Interviewer: The target is a MafI family immunity protein from Propionibacteriales, possibly just one domain of it.

Target sequence: MDLTSYEEIAGQLHGLLIRLDDRLPGKDITLIAEFIDANELGLALEQMADVLSEDEQPLAPDERADMLALVERMQMGNRVAGALRYCPPK

Starting antibody Fv, numbered sequentially along each chain: VH: DVQLVESGGGLVQPGGSRKLSCAASGFTFSKYAMHWVRQAPEKGLEWVAYITKSGDYKYYADTVKGRFTISRDNPKNTLFLQMTSLRSEDTAMYYCARDINYRRSQPDYNVVWGAGTTVTVSS VL: DIQLTQSPASLAVSLGQRVTISCRASESVSLLSLSFLQWYQQKPGQPPKLLIYANSNLASGVPARFSGSGSGTDFSLNIHPVEEDDIAMYFCQQEFIEPHTFGGGTKLEIK

In silico complex, binder last:
């Protein structure tokens, strides 16, 4: 993955973090932002998905689609996508 | 040993009601979503209902919506299916099933089924 | 609702042969390359047993002679080599959208 792709994904993750801030605990927002800033983009998305899944937080169709597109783009496999299935529709 | 045991089946008249139970043991019940699936005699599988691990979200097949209610009692490790307005087409073996767990905290890539309990709706 | 159509409805093969069971969905059960399609085995008088989750992943304890493939609307379960223990009904199920519908089933016999 080239530098431009990393910057693009980081921007998308920051955007998601803002959109989801009412559904993520403050400690997780901080941790996810730290992962993004450290260029640990896979860990950031994984943390975001697993926290939302554990807390059964609802996702709107566009939020779900955007997260799943990042799972695919970063080749994160079926575990993270499977975890997002536990988020009810919004 | 992970085990699911259904009970509460039997013979019931059309229009009647029946509450099925599924007793869970050998795993942390409150960490798993659960399903009810049924199978009519000599027929295929039909998904009936799904309940999230917390019990806050419930989903139903159109064939049972409005007549069946899925619920769970996490402290007692028990899943339920309340059936009302029963019809002859509801005659089936009813299975409870423990969903796959994709969550990082307790990944488990298997589905565990009970042995089933039979509901027969007969005039 | 997403309809799943399995083919063939039944087949008989010799031990050691390859079996392919098809499952076709009325709508896509995939987002990009991520597919939410399971395969189950059911022996007479027993509850179903999960073989494959998310299209291509073996469930715990399932032998590698089982495999799943496909995407979008067209999926396959492969068994190679077929063993006597494989006499069963086979069902696909989608978990993409509620209701989590099953296919009609495929009966496998050994000749």
């Amino acid at each position: 993955m080239d530098l431009t792709s990393y910057e693009e994904i980081a921007g998308q993750l920051h955007g998601l973090l803002i959109r989801l801030d009412d559904r993520l605990p403050g400690k997780d927002i901080t941790l996810i932002a730290e992962f993004i800033d450290a260029n640990e983009l896979g860990l950031a998305l994984e943390q975001m998905a697993d926290v939302l899944s554990e807390d059964e937080q609802p996702l709107a169709p566009d939020e779900r689609a955007d997260m799943l597109a990042l799972v695919e783009r970063m080749q994160m496999g079926n575990r993270v996508a499977g975890a997002l299935r536990y988020c009810p529709p919004k | 040993d992970v085990q699911l045991v259904e009970s509460g089946g039997g013979l019931v008249q059309p229009g009647g009601s029946r509450k099925l139970s599924c007793a869970a043991s050998g795993f942390t019940f409150s960490k798993y979503a659960m399903h009810w699936v049924r199978q009519a005699p000599e027929k295929g599988l039909e998904w009936v209902a799904y309940i999230t691990k917390s019990g806050d979200y419930k989903y139903y097949a159109d064939t049972v919506k409005g007549r069946f209610t899925i619920s769970r009692d996490n402290p007692k490790n028990t899943l339920f299916l309340q059936m009302t307005s029963l019809r002859s087409e509801d005659t089936a073996m009813y299975y409870c099933a423990r969903d796959i767990n994709y969550r990082r905290s307790q990944p488990d890539y298997n589905v565990v089924w009970g042995a089933g309990t039979t509901v027969t709706v007969s005039s | 609702d997403i309809q799943l159509t399995q083919s063939p409805a039944s087949l008989a093969v010799s031990l050691g042969q390859r079996v392919t069971i098809s499952c076709r969905a009325s709508e896509s059960v995939s987002l990009l390359s991520l597919s939410f399609l399971q395969w189950y085995q059911q022996k007479p008088g027993q509850p179903p047993k999960l073989l494959i989750y998310a299209n291509s992943n073996l469930a715990s304890g399932v032998p590698a002679r089982f495999s799943g493939s496909g995407s979008g609307t067209d999926f396959s379960l492969n068994i190679h080599p077929v063993e006597e223990d494989d006499i069963a009904m086979y069902f696909c199920q989608q978990e993409f959208i509620e209701p989590h519908t099953f296919g009609g089933g495929t009966k496998l016999e050994i000749k």

Designer: Every structure and outcome here comes from prediction, with no measurement of binding behind it.

Interviewer: The first design is L:A54->H/L:H100->D, with L: marking the light chain and H: the heavy. Is it a help, a hindrance or neither?

Designer: A large hindrance, by prediction. L:A54 in CDR-L2 rests against the target's N78, and L:H100 in CDR-L3 grazes its R85. The variant has no reliable pose, so its contacts can't be read. Histidine may be too bulky beside N78, but either substitution could be responsible. The starting design remains the current lead.

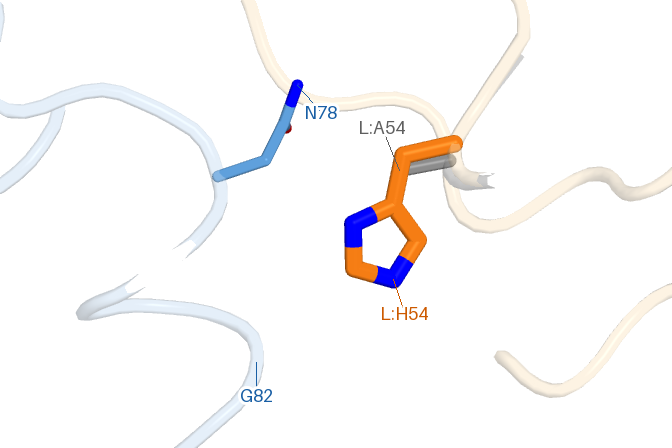
L:A54->H laid onto the starting pose near target N78 and G82, with the old side chain gray, the new one orange and target residues blue. Throughout, dashed lines are the polar contacts of just the one model drawn; the discussion ignores those that don't recur across predictions.

Interviewer: How does H:A33->I fare against the current lead?

Designer: It fares better in the prediction and becomes the lead. The alanine in CDR-H1 has no stable contact, whereas isoleucine packs against the target's Y86 and makes a backbone hydrogen bond with it. H:K53 and H:N101 also close around Y86, although H:Y102 loses its hydrogen bond there. The larger hydrophobic side chain probably fills space beside the aromatic ring.

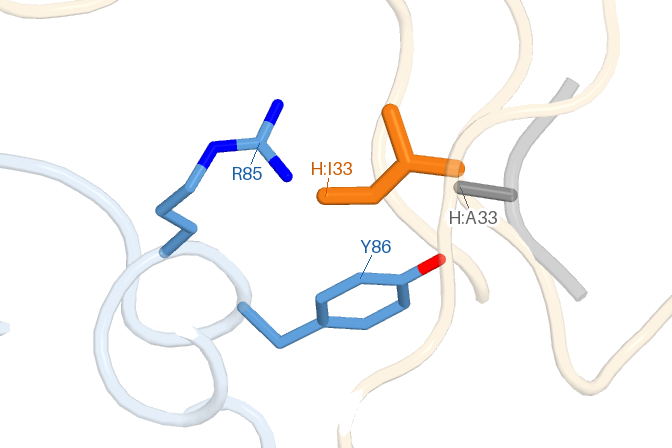
H:A33->I with target R85 and Y86.

Interviewer: Does H:Y59->D/L:S33->N improve affinity?

Designer: Yes, predicted affinity improves, and both substitutions are kept. In CDR-H2, H:Y59 lies against the target's P89; the aspartate has no lasting contact, and H:Y57 takes over that proline. In CDR-L1, asparagine preserves the serine's hydrogen bond to target E72, and neighboring L:L34 now touches E72 too. This design alone can't tell us which substitution matters.

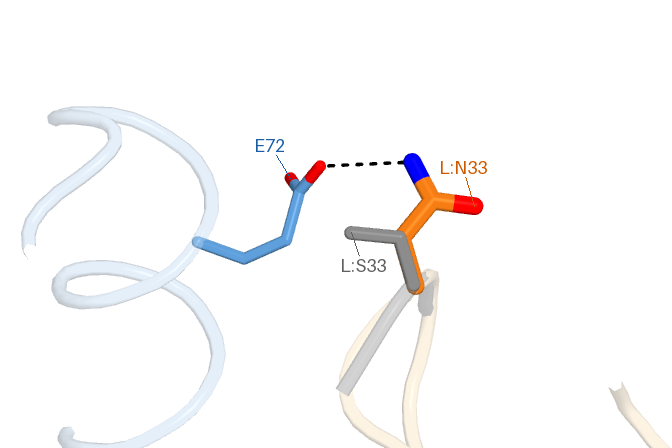
L:S33->N with target E72.

Interviewer: What is your verdict on the reversal H:D59->Y?

Designer: A predicted hindrance, so the aspartate stays. The tyrosine regains its packing on the target's P89 and hydrogen-bonds to its backbone, but H:Y57 loses the proline. Perhaps the two tyrosines compete and H:Y57 is the better partner. A residue can make more contacts and still give a poorer design.

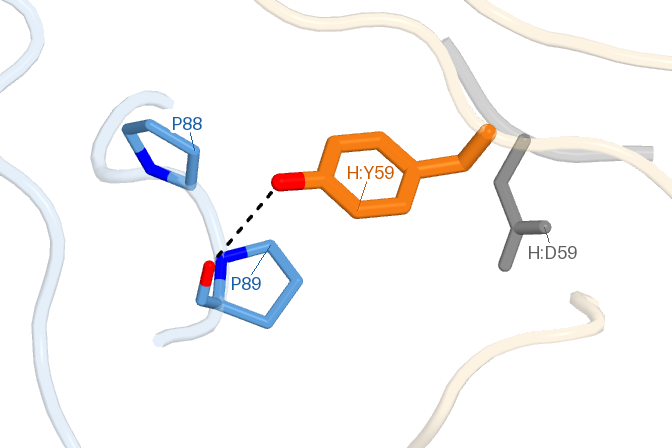
H:D59->Y with target P88 and P89.

Interviewer: And how does the other reversal, L:N33->S, compare?

Designer: About equally in the model, and the lead keeps asparagine. Either small polar side chain hydrogen-bonds to the target's E72, though with serine L:L34 slips off E72 and A81. Together, the reversals point to H:Y59->D as the main source of the pair's gain.

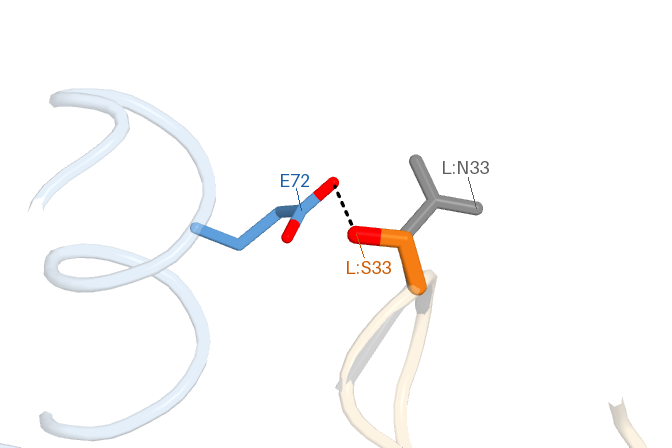
L:N33->S with target E72.

Interviewer: Does H:Y102->D raise affinity?

Designer: No, predicted affinity drops sharply, and it is discarded. This CDR-H3 tyrosine covers the target's N78, R79, G82 and A83, with a backbone hydrogen bond to R79. Aspartate touches only Y86, the pose shifts, and H:I33 and H:I100 lose their hydrogen bonds to Y86. Glycine and alanine leave an exposed patch of helix that likely suits a broad ring far better than a short, charged group.

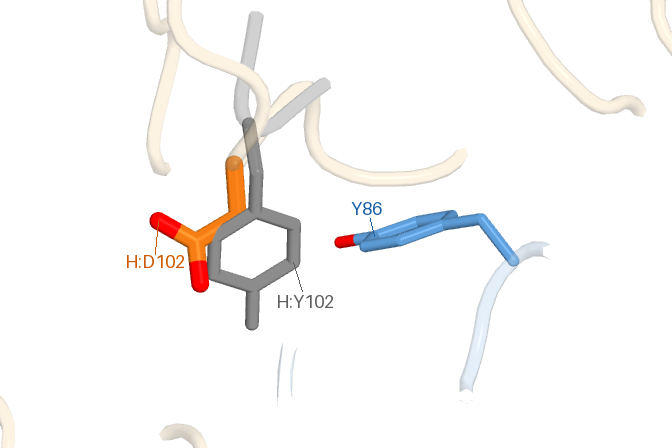
H:Y102->D with target Y86, the old binder laid onto the new pose.

Interviewer: Would H:Y50->H help or hinder?

Designer: It is predicted to hinder greatly, so the tyrosine stays. H:Y50 in CDR-H2 only brushes the target's P89, and histidine makes no consistent contact. H:R104 also ends up near the like-charged target R79. These small changes don't explain so large a loss; the tyrosine may support the antibody's own loops.

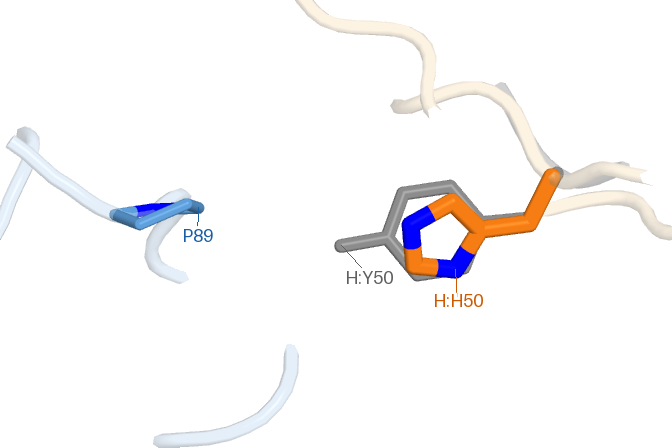
H:Y50->H with target P89.

Interviewer: How does H:Y109->L fare?

Designer: Far worse, as modelled, and the lead is unchanged. The CDR-H3 tyrosine just reaches the target's R79, while leucine has no stable contact. H:R104 again nears R79, and in the light chain L:L34 loses target A81 and L:F36 loses target L68. Those indirect effects suggest the ring helps position the two chains' loops.

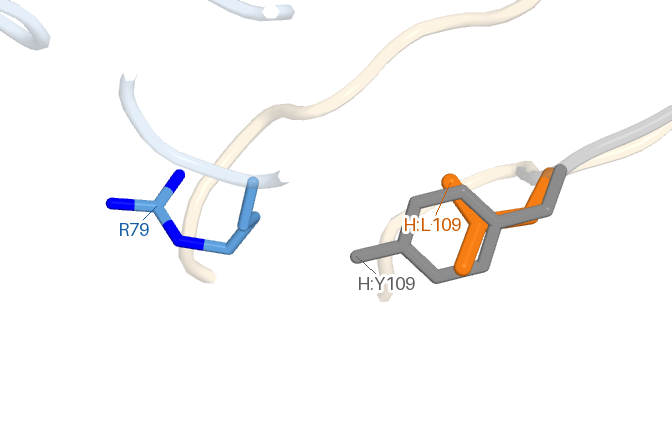
H:Y109->L with target R79.

Interviewer: Does affinity improve with H:T52->F?

Designer: Yes, computed affinity improves, making this the new lead. The CDR-H2 threonine skims the target's E56 and P88; phenylalanine packs against both, plus Y86 and C87. H:K53 trades its salt bridge with target E54 for a hydrogen bond to the backbone of S53. The ring seems to fill a space that threonine leaves open. H:R104 approaches R79 here too, so that proximity alone is unlikely to explain the previous two losses.

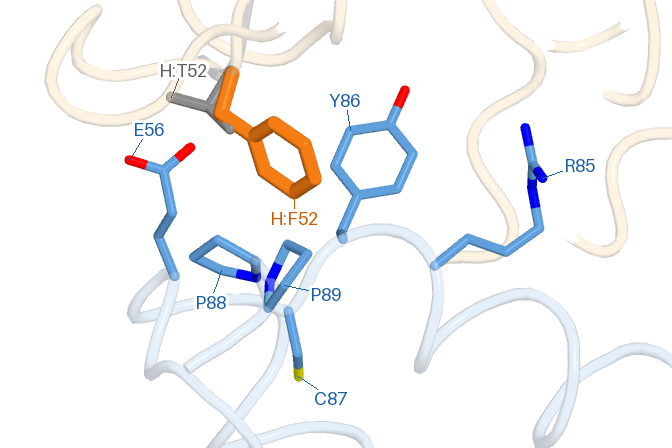
H:T52->F with target E56, R85, Y86, C87, P88 and P89.

Interviewer: What is the verdict on H:R104->P/L:N33->S?

Designer: A large predicted hindrance, and neither is kept. H:R104 in CDR-H3 forms a salt bridge with the target's D50, hydrogen-bonds to Q47 and packs against E46 and R79. Proline retains only the R79 contact, the light-chain serine loses E72, and the pose shifts. Since L:N33->S made little difference on an earlier lead, I suspect the proline, which removes the charge and constrains the backbone.

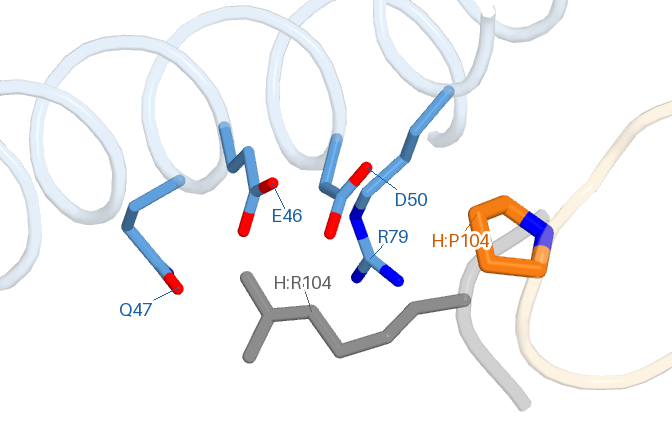
H:R104->P with target E46, Q47, D50 and R79.

Interviewer: How does L:L34->H compare with the current lead?

Designer: It is predicted to fare about equally, so leucine stays. The CDR-L1 leucine lies against the target's L68, E72 and A81. Histidine keeps A81 and swaps the others for V71. This largely nonpolar patch apparently accepts more than one shape.

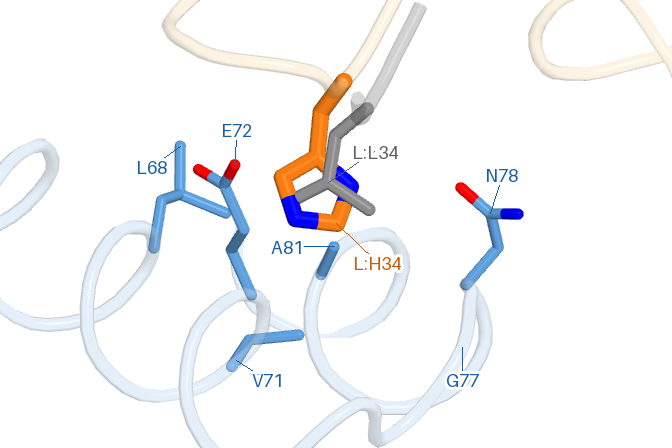
L:L34->H with target L68, V71, E72, G77, N78 and A81.

Interviewer: Does L:A54->S improve affinity?

Designer: No, predicted affinity holds steady, and alanine remains. Its packing against the target's N78 fades to a light touch with serine, whose hydroxyl finds no hydrogen bond on the target. Both small residues seem to fit.

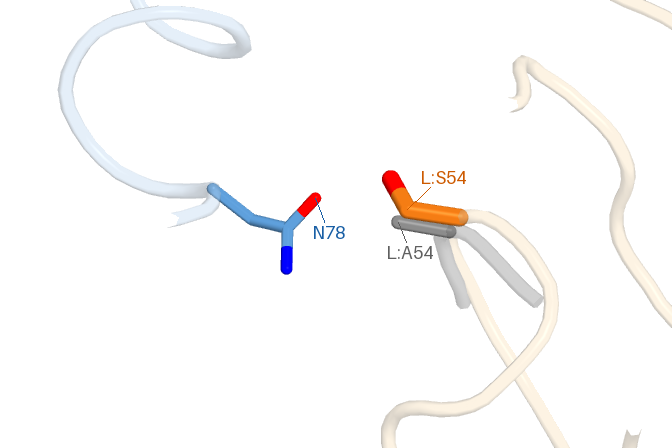
L:A54->S with target N78.

Interviewer: Is H:Y32->R/H:R103->K a help, a hindrance or neither?

Designer: A major hindrance in the prediction, so both are dropped. H:Y32 in CDR-H1 grazes the target's Y86, and arginine there has no regular partner. In CDR-H3, H:R103 only skims target R79 in this lead, while lysine packs against E54 and Y86 and forms a salt bridge with E54. Meanwhile H:I33 loses its hydrogen bond to Y86 and H:K53 its packing there. Disturbing that cluster may outweigh the new salt bridge, but I can't separate the two substitutions.

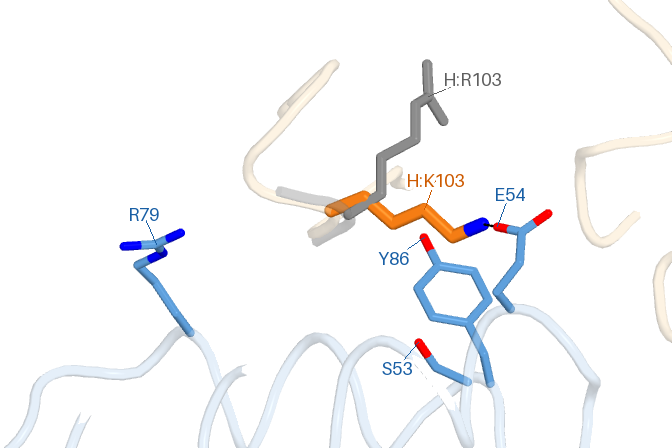
H:R103->K with target S53, E54, R79 and Y86.

Interviewer: How does L:L34->V fare?

Designer: About the same in the model, with no change of lead. The shorter valine holds the target's A81 but gives up L68 and E72. As with histidine, losing those two contacts appears to cost little.

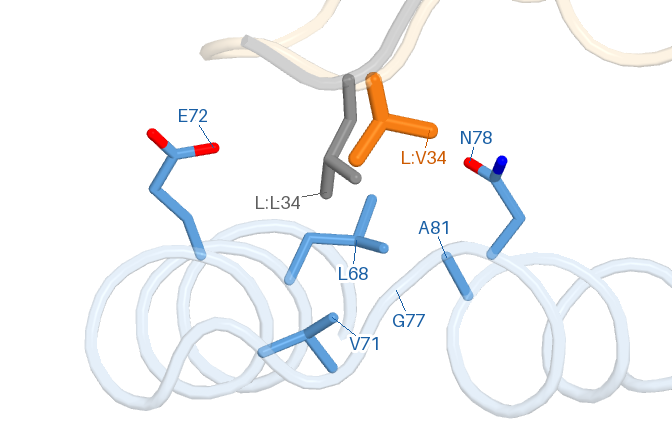
L:L34->V with target L68, V71, E72, G77, N78 and A81.

Interviewer: Is affinity any higher with L:L32->K?

Designer: No, it is predicted to stay level, so leucine is retained. This CDR-L1 residue packs against the target's A69 and E72, and lysine keeps only E72. No salt bridge appears, a reminder that placing a positive charge near a glutamate doesn't guarantee one.

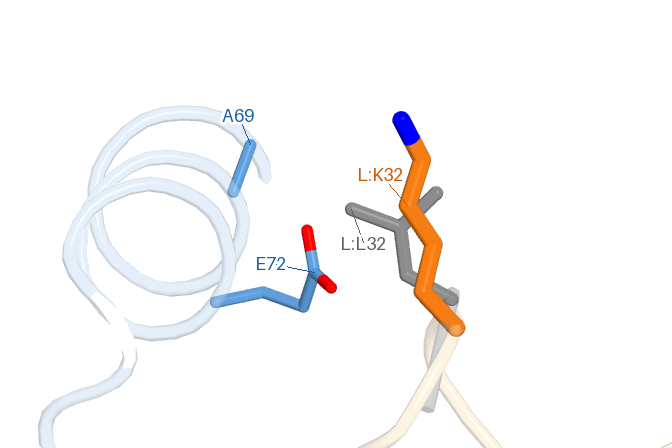
L:L32->K with target A69 and E72.

Interviewer: Your verdict on H:N101->T?

Designer: Neither help nor hindrance, by prediction, and the lead stands. The CDR-H3 asparagine sits against the target's Y86, which threonine only brushes. H:K53 also loses its hydrogen bond to target S53. Other residues still surround Y86, which may make this contact dispensable.

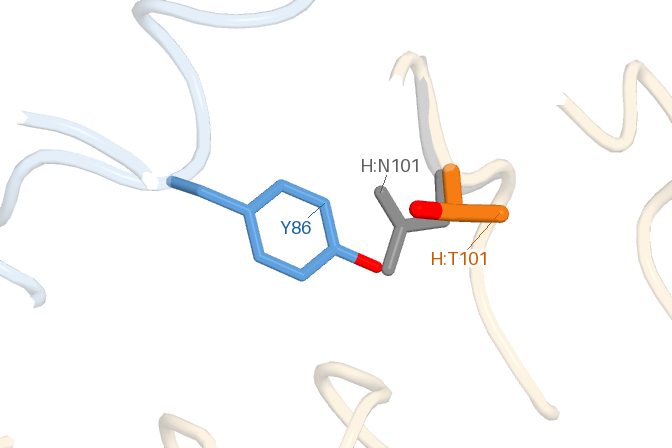
H:N101->T with target Y86.

Interviewer: How does H:R104->Y fare against the current lead?

Designer: Far worse, as computed, so arginine stays. Tyrosine touches the target's R79 but loses the D50 salt bridge, the Q47 hydrogen bond and the E46 packing. The pose shifts, costing H:I33 its hydrogen bond to Y86 and H:F52 its contact with C87. This substitution isolates the position, and suggests that bulk can't replace a long, positive side chain reaching the acidic patch.

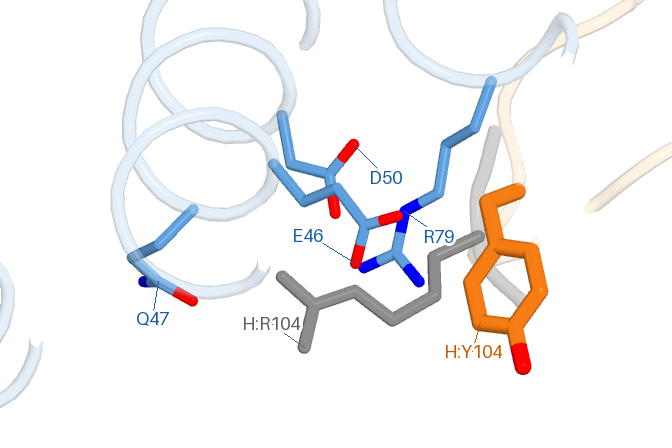
H:R104->Y with target E46, Q47, D50 and R79.

Interviewer: Which design is best overall?

Designer: The one carrying H:A33->I/H:T52->F/H:Y59->D/L:S33->N. It is predicted to bind far better than the start, with a confidently modelled interface.

Final sequence: VH: DVQLVESGGGLVQPGGSRKLSCAASGFTFSKYIMHWVRQAPEKGLEWVAYIFKSGDYKDYADTVKGRFTISRDNPKNTLFLQMTSLRSEDTAMYYCARDINYRRSQPDYNVVWGAGTTVTVSS VL: DIQLTQSPASLAVSLGQRVTISCRASESVSLLNLSFLQWYQQKPGQPPKLLIYANSNLASGVPARFSGSGSGTDFSLNIHPVEEDDIAMYFCQQEFIEPHTFGGGTKLEIK

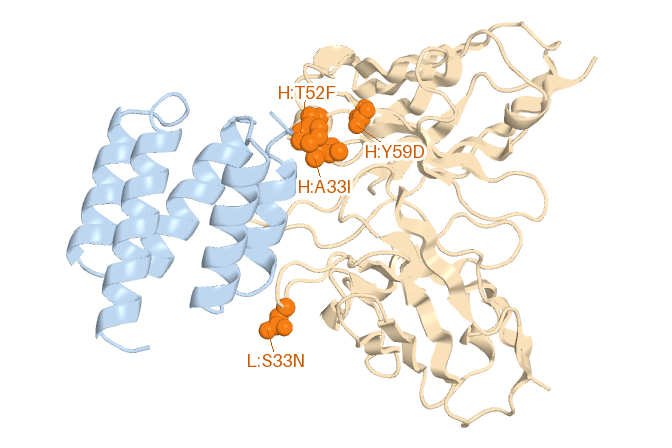
The whole final complex, with the target pale blue, the binder pale orange and side chains that differ from the start shown as orange spheres.

Interviewer: What does this target want from a binder?

Designer: The predictions favor hydrophobic packing around the target's Y86 and the loop after it, with isoleucine at H:33 and phenylalanine at H:52. Aspartate is preferred to tyrosine at H:59, perhaps because it leaves P89 to H:Y57. In CDR-H3, they favor tyrosine at H:102 over the target's G82 and A83, and arginine at H:104 reaching D50 and Q47. H:K53 and H:S54 add hydrogen bonds along target S53 to E56, while H:D99 and L:E95 pair with R85, though these four were never varied.

The light-chain edge looks more forgiving: L:33 takes serine or asparagine facing target E72, L:54 takes alanine or serine, and L:32 and L:34 tolerate the alternatives tried without gain. The predictions argue against aspartate at H:102, against proline or tyrosine at H:104, and against treating H:Y50 and H:Y109 as expendable just because they hardly reach the target.